User: The target is bovine oocyte-expressed protein homolog: MVDNAGDYEARGDRLLGFPLPSPRVRIRPWWFPAQELRNPLVFFLEAWLADLIFGPDRALVPEMEWMSQALLMVDAVDAGNLVEVTVFARPAVQRQVKSVLLSQASVHREQRARAEKMEQLEEFLKAQAPGPQVPQHPVA
The starting antibody Fv is: VH: QVQLQESGPGLVKPSQTLSLTCSFSGFSLTSDDDNVGWIRQPSGKGLEWLAHIYSSDLKFYNPSLKSRLTISKDTSKNQVSLKITSVTAADTAVYFCAHDSSSRLASDYWGQGTLVTVSS VL: DIQMTQSTSSLSASVGDRVTITCRASQSINKLLNWYQQKPGKAVKLLIYYASNLQSGVPSRFSGSGSGTDYTLTISSLQQEDFATYFCQQNNIFKSTFGQGTKLEIK

Here is the predicted structure of the unmutated complex.
């Protein structure tokens, strides 16, 4: 089941035909075990979430890496409609980091949905003239 | 009926290790979406987040205190513990534990707090 | 690190007043901001999460607003039980920072 863009990582048809994402340039910390570079967890988010979660130009990523003891890559894909998030860590840490990032994404998605519903309501109310109005019977 | 209760030593001498335990009920720390954390409040001052821990054993620490903090859990006992090493008078505070909710990204249930005094 | 500043440490008001408490972040926090109420002898209570969402069981006289770096908590008609200390919190999952608090006192 697809609940959000974050669960697309294993779908073959999403990965086919996409150009390989450009890796973000950064140096692996010397202390990070080379074995944990194997089998990263990959998932996707809508591109508009990237600045909200990771900061502009991914400025928050180094601190997230240090605090979680993981390596993170966040790359634009699908012509900029998505970002691919890659988590290098032990499997339990990979799963937990994905879970907490998806929780933050969900909070932002919920707020956007509420804002869109409020905007639709405001446009509806602006269209009403004084007095009762129904959808089929505009009041002048 | 989510409840959290802190227990601690009350009085600790400088340079010793402060150990605190949070016992909770009404939830279990078994989901990836919840955490239990520690916050402290020195007398007449604000709140300072210390650490939190998830069911996966992933831990986050306040960076200014990280070298002195250790958070751990015992899922079978519904307990989370915090240790602070090399305490000084600056560590005198009321210590709270709290449950954080993924759906709110907020501490939605708090314990009543336990006072710890660091004194000779 | 993100610093959260509540510029007013103490505020005096009367029952029935409209009260506004402010909180400023050192950088944009994208509405990841919560408000808490603290009274002596009681557990700390979550009031507002994600800048403007009212926690279940919190009276509708409480509201939150703001975006970017500037956030406010408003009590539309102050009640006697609202005299307390109010804290804002930035929470980005990986770490958390609280403001220093604003104590709301009887005038």
């Amino acid at each position: 089941m697809v609940d959000n863009a974050g669960d697309y990582e294993a779908r073959g048809d999403r990965l086919l035909g996409f150009p390989l994402p450009s890796p973000r340039v950064r140096i692996r910390p010397w202390w990070f075990p080379a074995q944990e570079l194997r089998n990263p967890l990959v998932f996707f988010l809508e591109a508009w979430l990237a600045d909200l979660i990771f900061g502009p130009d991914r400025a928050l990523v180094p601190e997230m890496e240090w605090m979680s003891q993981a390596l993170l890559m966040v790359d634009a894909v699908d012509a900029g409609n998505l970002v691919e998030v890659t988590v290098f860590a032990r499997p339990a840490v990979q799963r937990q980091v994905k879970s907490v990032l998806l929780s933050q994404a969900s909070v932002h998605r919920e707020q956007r949905a509420r804002a869109e519903k409020m905007e639709q309501l405001e446009e509806f109310l602006k269209a009403q003239a004084p007095g009762p109005q129904v959808p089929q019977h505009p009041v002048a | 009926q989510v409840q959290l209760q802190e227990s601690g030593p009350g009085l600790v001498k400088p340079s010793q290790t402060l150990s605190l335990t949070c016992s909770f009920s009404g939830f279990s720390l078994t989901s990836d979406d919840d955490n239990v954390g520690w916050i402290r409040q020195p007398s007449g001052k604000g709140l300072e987040w210390l650490a939190h821990i998830y069911s996966s054993d992933l831990k986050f620490y306040n960076p200014s205190l990280k070298s002195r903090l250790t958070i751990s859990k015992d899922t079978s006992k519904n307990q989370v513990s915090l240790k602070i090493t090399s305490v000084t008078a600056a560590d005198t505070a009321v210590y709270f534990c709290a449950h954080d909710s993924s759906s709110r990204l907020a501490s939605d249930y708090w314990g009543q707090g336990t006072l710890v005094t660091v004194s000779s | 690190d993100i610093q959260m500043t509540q510029s007013t440490s103490s505020l005096s008001a009367s029952v029935g007043d409209r009260v506004t408490i402010t909180c400023r972040a050192s950088q944009s926090i994208n509405k990841l901001l919560n408000w808490y109420q603290q009274k002596p002898g009681k557990a700390v209570k979550l009031l507002i999460y994600y800048a403007s969402n009212l926690q279940s069981g919190v009276p509708s006289r409480f509201s939150g607003s703001g975006s970017g770096t500037d956030y406010t908590l408003t009590i539309s008609s102050l009640q006697q039980e609202d005299f307390a200390t109010y804290f804002c919190q930035q929470n980005n999952i990986f770490k958390s920072t609280f403001g220093q608090g604003t104590k709301l006192e009887i005038k």
How does it sit on the target?

Reply: It lies mostly against helices. All structures and binding outcomes here are computed predictions, not measurements. Numbering is sequential along each chain; HC and LC mark the antibody's heavy and light chains, and unmarked residues are the target's.

HC D32, Y54, S56 and L58 surround target Q96. LC F94 rests against M64, M67 and L101, LC K95 forms a salt bridge with E63, and LC Y50 lies along V107, H108 and Q111.

User: Round one changes HC D to N at position 32, HC S to L at 56, LC Y to R at 50 and LC F to L at 94. How does predicted affinity respond?

Reply: HC D32 pairs with R95, HC S56 hydrogen-bonds to Q96, and the LC rings contact H108 and M64, respectively. Predicted affinity holds steady, so the starting design stays. The R95 bridge disappears, but HC L56 reaches A92, LC R50 pairs with E110, and LC L94 keeps both methionines. Gains may offset losses.

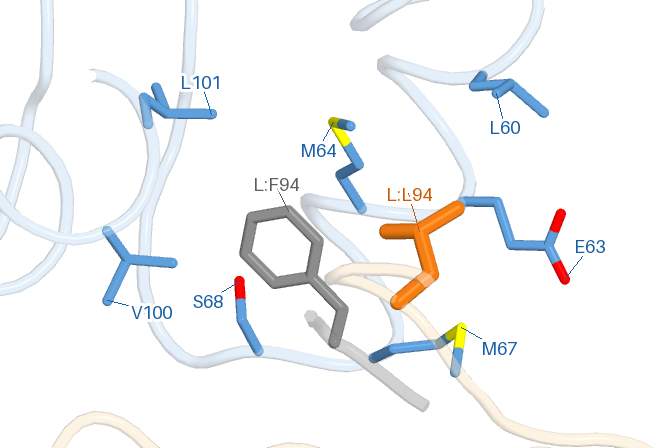
LC F to L at position 94, with the old side chain gray, the new one orange, and target residues including M64 and M67 blue. Each close-up shows one of several predicted models, with close polar atoms joined by dashes; the description keeps to bonds found in a majority of the models.

User: Round two changes LC L to I at position 32, N to G at 92 and K to L at 95. Stronger binder, weaker binder or no change?

Reply: LC L32 touches H108, LC N92 grazes Q104, and LC K95 pairs with E63. The prediction is a much weaker binder. None of the replacements makes firm contact, and leucine cannot balance the charge on E63, a plausible part of the cost.

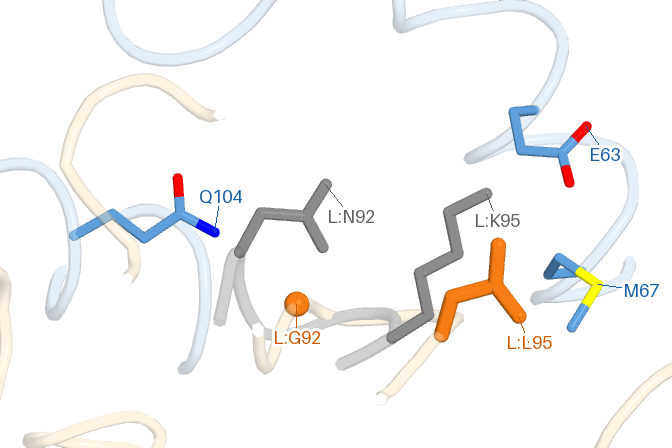
LC K to L at position 95 and N to G at 92, with target E63, M67 and Q104.

User: Would round three, HC F to Y at position 60 and S to M at 103, destabilise the complex?

Reply: HC F60 rests on M67 and S68, while HC S103 grazes V107. Yes, the complex is likely destabilised severely. No reliable binding arrangement emerges, so contacts cannot explain why.

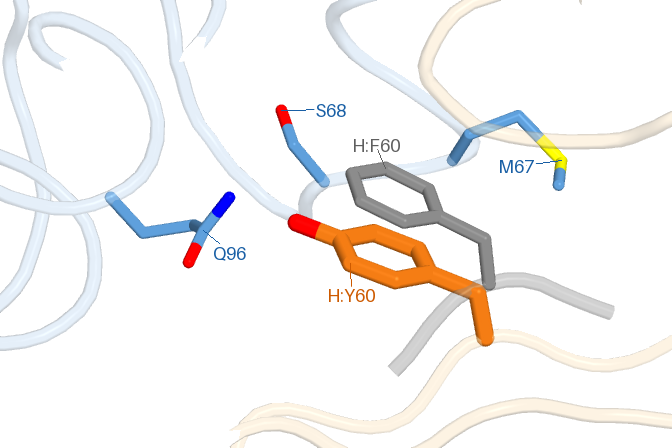
HC F to Y at position 60, with target M67 and S68.

User: Categorise round four: HC D to T at position 32, D to H at 33, F to T at 60 and L to Y at 105.

Reply: The aspartates engage R95 and S99, HC F60 covers M67 and S68, and HC L105 meets Q104 and V107. The set is predicted to be affinity-neutral and is dropped. HC T32 takes over hydrogen bonding to S99, which HC H33 only brushes. HC T60 keeps M67 and HC Y105 reaches V100, suggesting an even trade.

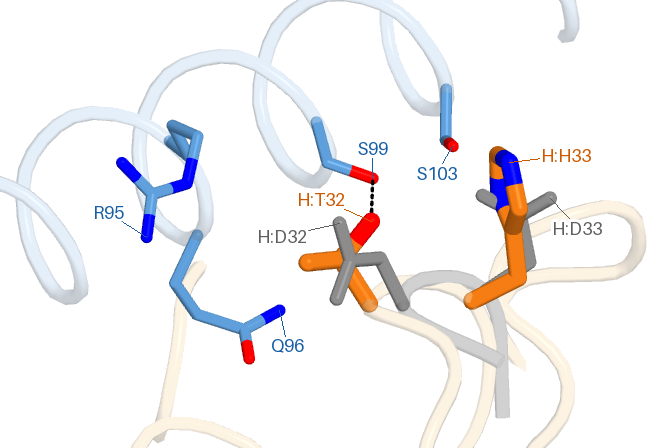
HC D to T at position 32 and D to H at 33, with target R95, Q96 and S99.

User: Round five changes HC S to L at position 102, HC S to K at 103 and LC K to L at 95. Would it beat the best design so far?

Reply: Both serines skim V107, and LC K95 bridges to E63. Probably not; it is predicted to fall short. HC L102 gains V100, HC K103 stays peripheral, and LC L95 meets M67. The added packing may not repay the lost salt bridge.

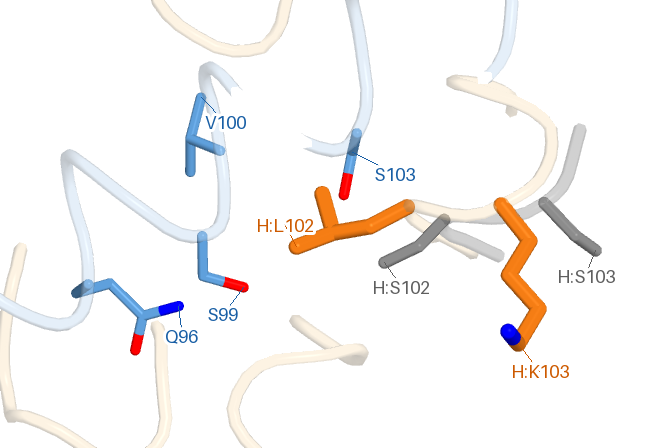
HC S to L at position 102 and S to K at 103, with target V100 and S103.

User: What happens to predicted affinity in round six, with HC S to R at position 103 and LC K to R at 95?

Reply: The serine grazes V107 and the lysine pairs with E63. Predicted affinity is about level, so neither mutation is kept. HC R103 makes only glancing contact, while LC R95 preserves the bridge and touches M67. Positive charge seems to be what matters beside E63.

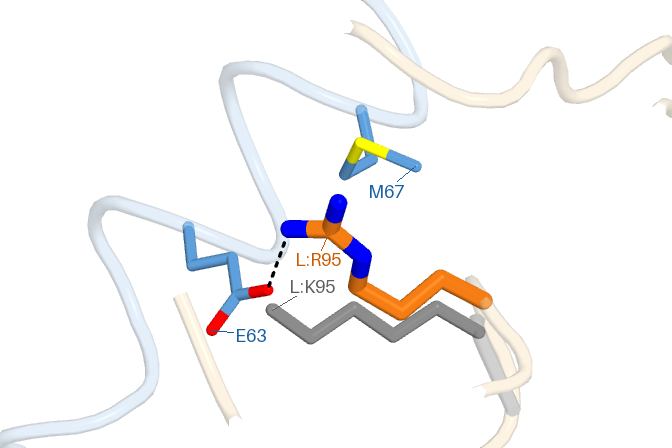
LC K to R at position 95, with target E63 and M67.

User: Round seven changes HC D to N at position 32, HC S to Q at 56 and LC Y to K at 49. Stronger, weaker or unchanged?

Reply: HC D32 pairs with R95, HC S56 bonds to Q96, and LC Y49 has no lasting contact. It is a slightly stronger predicted binder and becomes the best design so far. Both new amide residues hydrogen-bond to Q96, and HC Q56 also reaches R90 and A92, while LC K49 stays clear. The wider polar network may outweigh losing the R95 bridge.

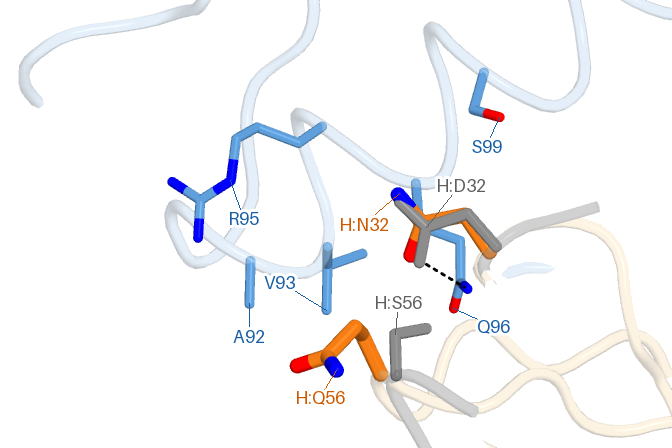
HC S to Q at position 56 and D to N at 32, with target A92, R95 and Q96.

User: Would round eight, HC F to L at position 60 and L to I at 105, destabilise the complex?

Reply: HC F60 covers M67 and S68, and HC L105 now just brushes Q104. No, predicted stability stays about the same, and the pair is dropped. HC L60 keeps M67 and HC I105 meets V107, but hydrogen bonds lost from HC N32 and D33 may cancel any gain.

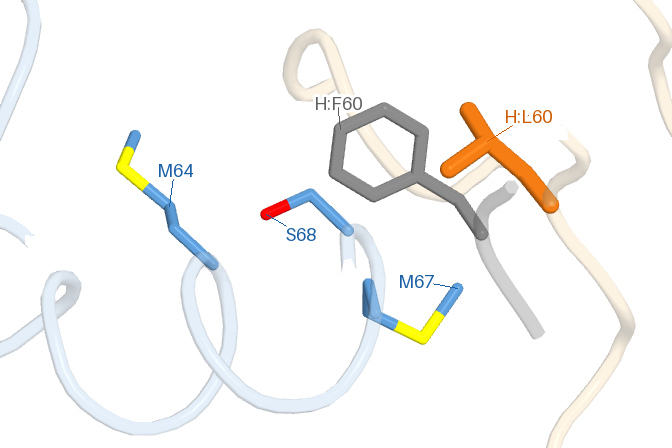
HC F to L at position 60, with target M64, M67 and S68.

User: Round nine changes HC Q to G at position 56, HC F to L at 60, HC S to L at 102 and LC N to Y at 92. Would it beat the best design so far?

Reply: HC Q56 contacts R90, A92 and Q96, and HC F60 covers M67 and S68; the other two contribute little contact. Most likely, yes: predicted binding improves, and all four carry forward. LC Y92 packs against target L60, HC G56 keeps a backbone hydrogen bond to Q96, and both leucines touch lightly. New aromatic packing and glycine's flexibility could help, though neither is isolated.

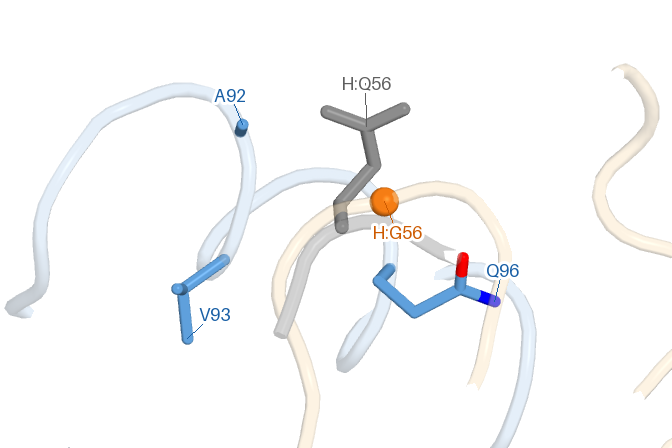
HC Q to G at position 56, with target A92, V93 and Q96.

User: Categorise round ten: HC G to S at position 56, L to F at 60 and L to S at 102.

Reply: The glycine bonds to Q96, and the leucines skim target M67, S68 and S103. The set is predicted to be strongly affinity-reducing. The replacements all make contacts with those same residues, yet HC D57 loses a salt bridge to R90 and HC L58 loses V97. The loop may sit less favorably, and LC Y92 evidently cannot compensate.

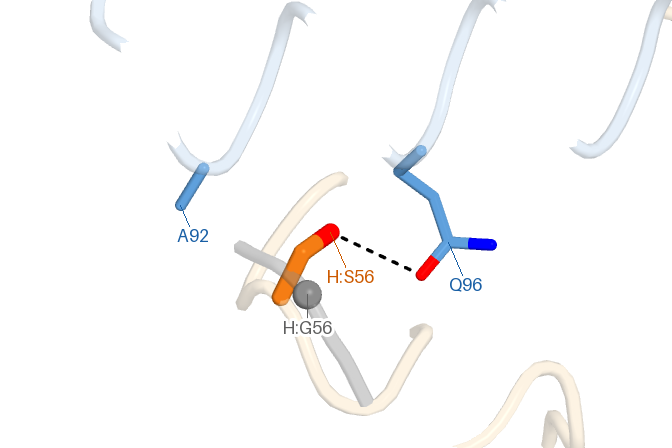
HC G to S at position 56, with target A92 and Q96.

User: Round eleven changes HC G to S at position 56, HC R to T at 104 and LC L to I at 32. How does predicted affinity move?

Reply: HC G56 bonds to Q96, HC R104 has no stable partner, and LC L32 meets Q104. Predicted affinity holds steady, so nothing carries forward. HC S56 contacts A92 and Q96, HC T104 stays clear, and LC I32 skims V107 and H108. The R90 bridge disappears again, so neither that loss nor this serine alone seems to explain round ten.

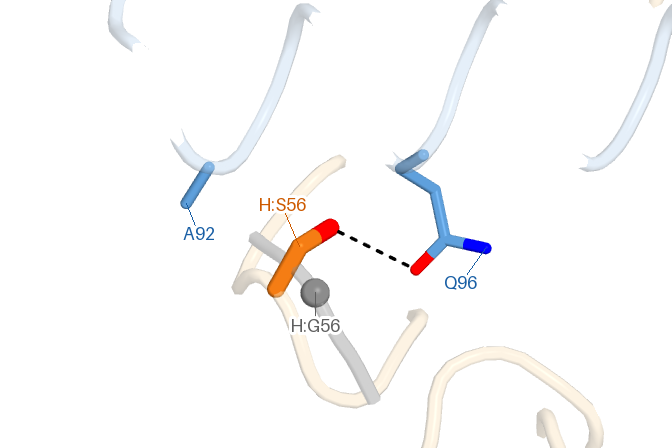
HC G to S at position 56, beside target A92 and Q96.

User: Round twelve changes HC L to F at position 58, HC R to T at 104 and LC K to L at 95. Stronger, weaker or unchanged?

Reply: HC L58 lies against S68, Q96 and V97, HC R104 is unengaged, and LC K95 holds E63 and M67. The prediction is a weaker binder. HC F58 keeps the same partners and HC T104 finds none, while LC L95 retains only M67. Losing E63 is again the likeliest cause.

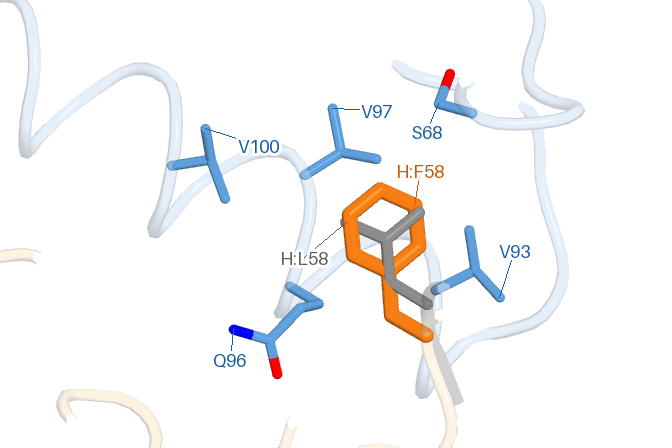
HC L to F at position 58, with target S68, Q96 and V97.

User: Round thirteen changes HC Y to Q at position 54, HC D to F at 57, HC L to I at 58 and LC I to H at 93. Would that destabilise the complex?

Reply: HC Y54 covers Q96 and V100, HC D57 pairs with R90, HC L58 meets V97, and LC I93 grazes M64. Yes, severe destabilisation is predicted, with no dependable binding arrangement. Changing three neighboring contact residues together may be too disruptive, but none can be singled out.

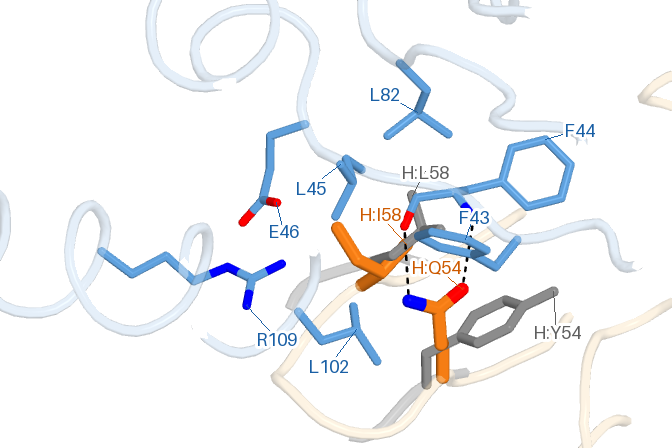
HC L to I at position 58 and Y to Q at 54, with the old binder overlaid on the new pose and target F43, F44 and L45.

User: Categorise round fourteen: HC S to K at position 103 and L to I at 105.

Reply: The serine brushes target S103, and the leucine has no lasting contact. The pair is predicted to be slightly affinity-enhancing and is kept. HC K103 stays clear, while HC I105 packs against target S103, Q104 and V107. Isoleucine may fit this helix better here, although it brings no net gain in round eight's combination.

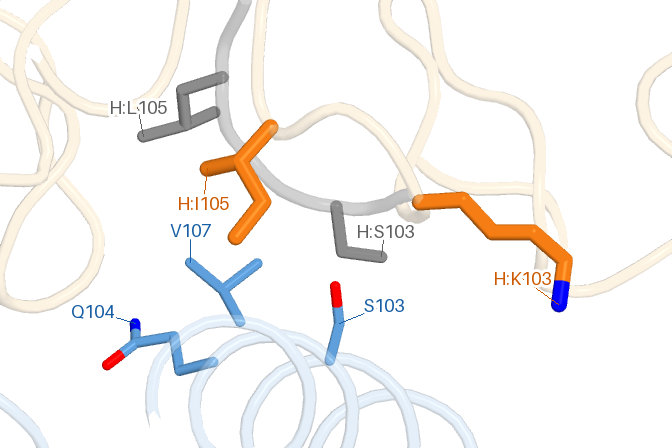
HC L to I at position 105 and S to K at 103, with the old binder overlaid on the new pose and target S103, Q104 and V107.

User: Which design is best overall?

Reply: The one combining rounds seven, nine and fourteen, predicted to bind far better than the start: VH: QVQLQESGPGLVKPSQTLSLTCSFSGFSLTSNDDNVGWIRQPSGKGLEWLAHIYSGDLKLYNPSLKSRLTISKDTSKNQVSLKITSVTAADTAVYFCAHDSLKRIASDYWGQGTLVTVSS VL: DIQMTQSTSSLSASVGDRVTITCRASQSINKLLNWYQQKPGKAVKLLIKYASNLQSGVPSRFSGSGSGTDYTLTISSLQQEDFATYFCQQNYIFKSTFGQGTKLEIK

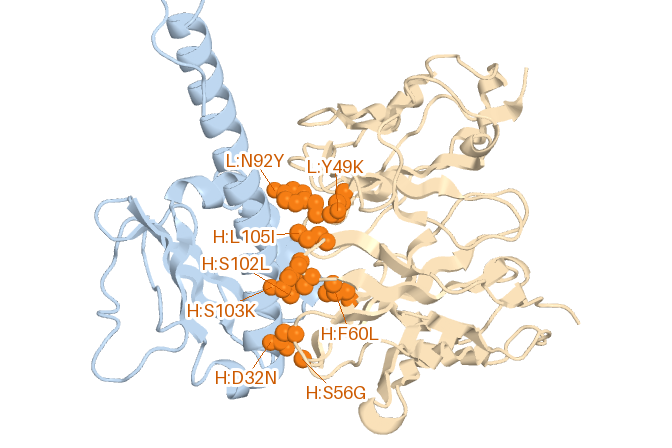
The final complex, with the target pale blue, the binder pale orange, and side chains differing from the start as orange spheres.

User: What does this target want from a binder?

Reply: The predictions favor a positive side chain at LC 95 facing E63, with hydrophobic residues at LC 92 to 94 covering target L60, M64 and M67. Around Q96, V97 and V100, they favor hydrogen bonds from HC N32 and G56 alongside packing from HC Y54 and L58, with HC D57 opposite R90. Aliphatic HC L102 and I105, together with aromatic LC Y50, line the helix from S99 to Q111.

They argue against leucine at LC 95, reverting HC 56, 60 and 102 together, and the combinations in rounds three and thirteen. Because every round combines mutations, each single-position preference remains an inference.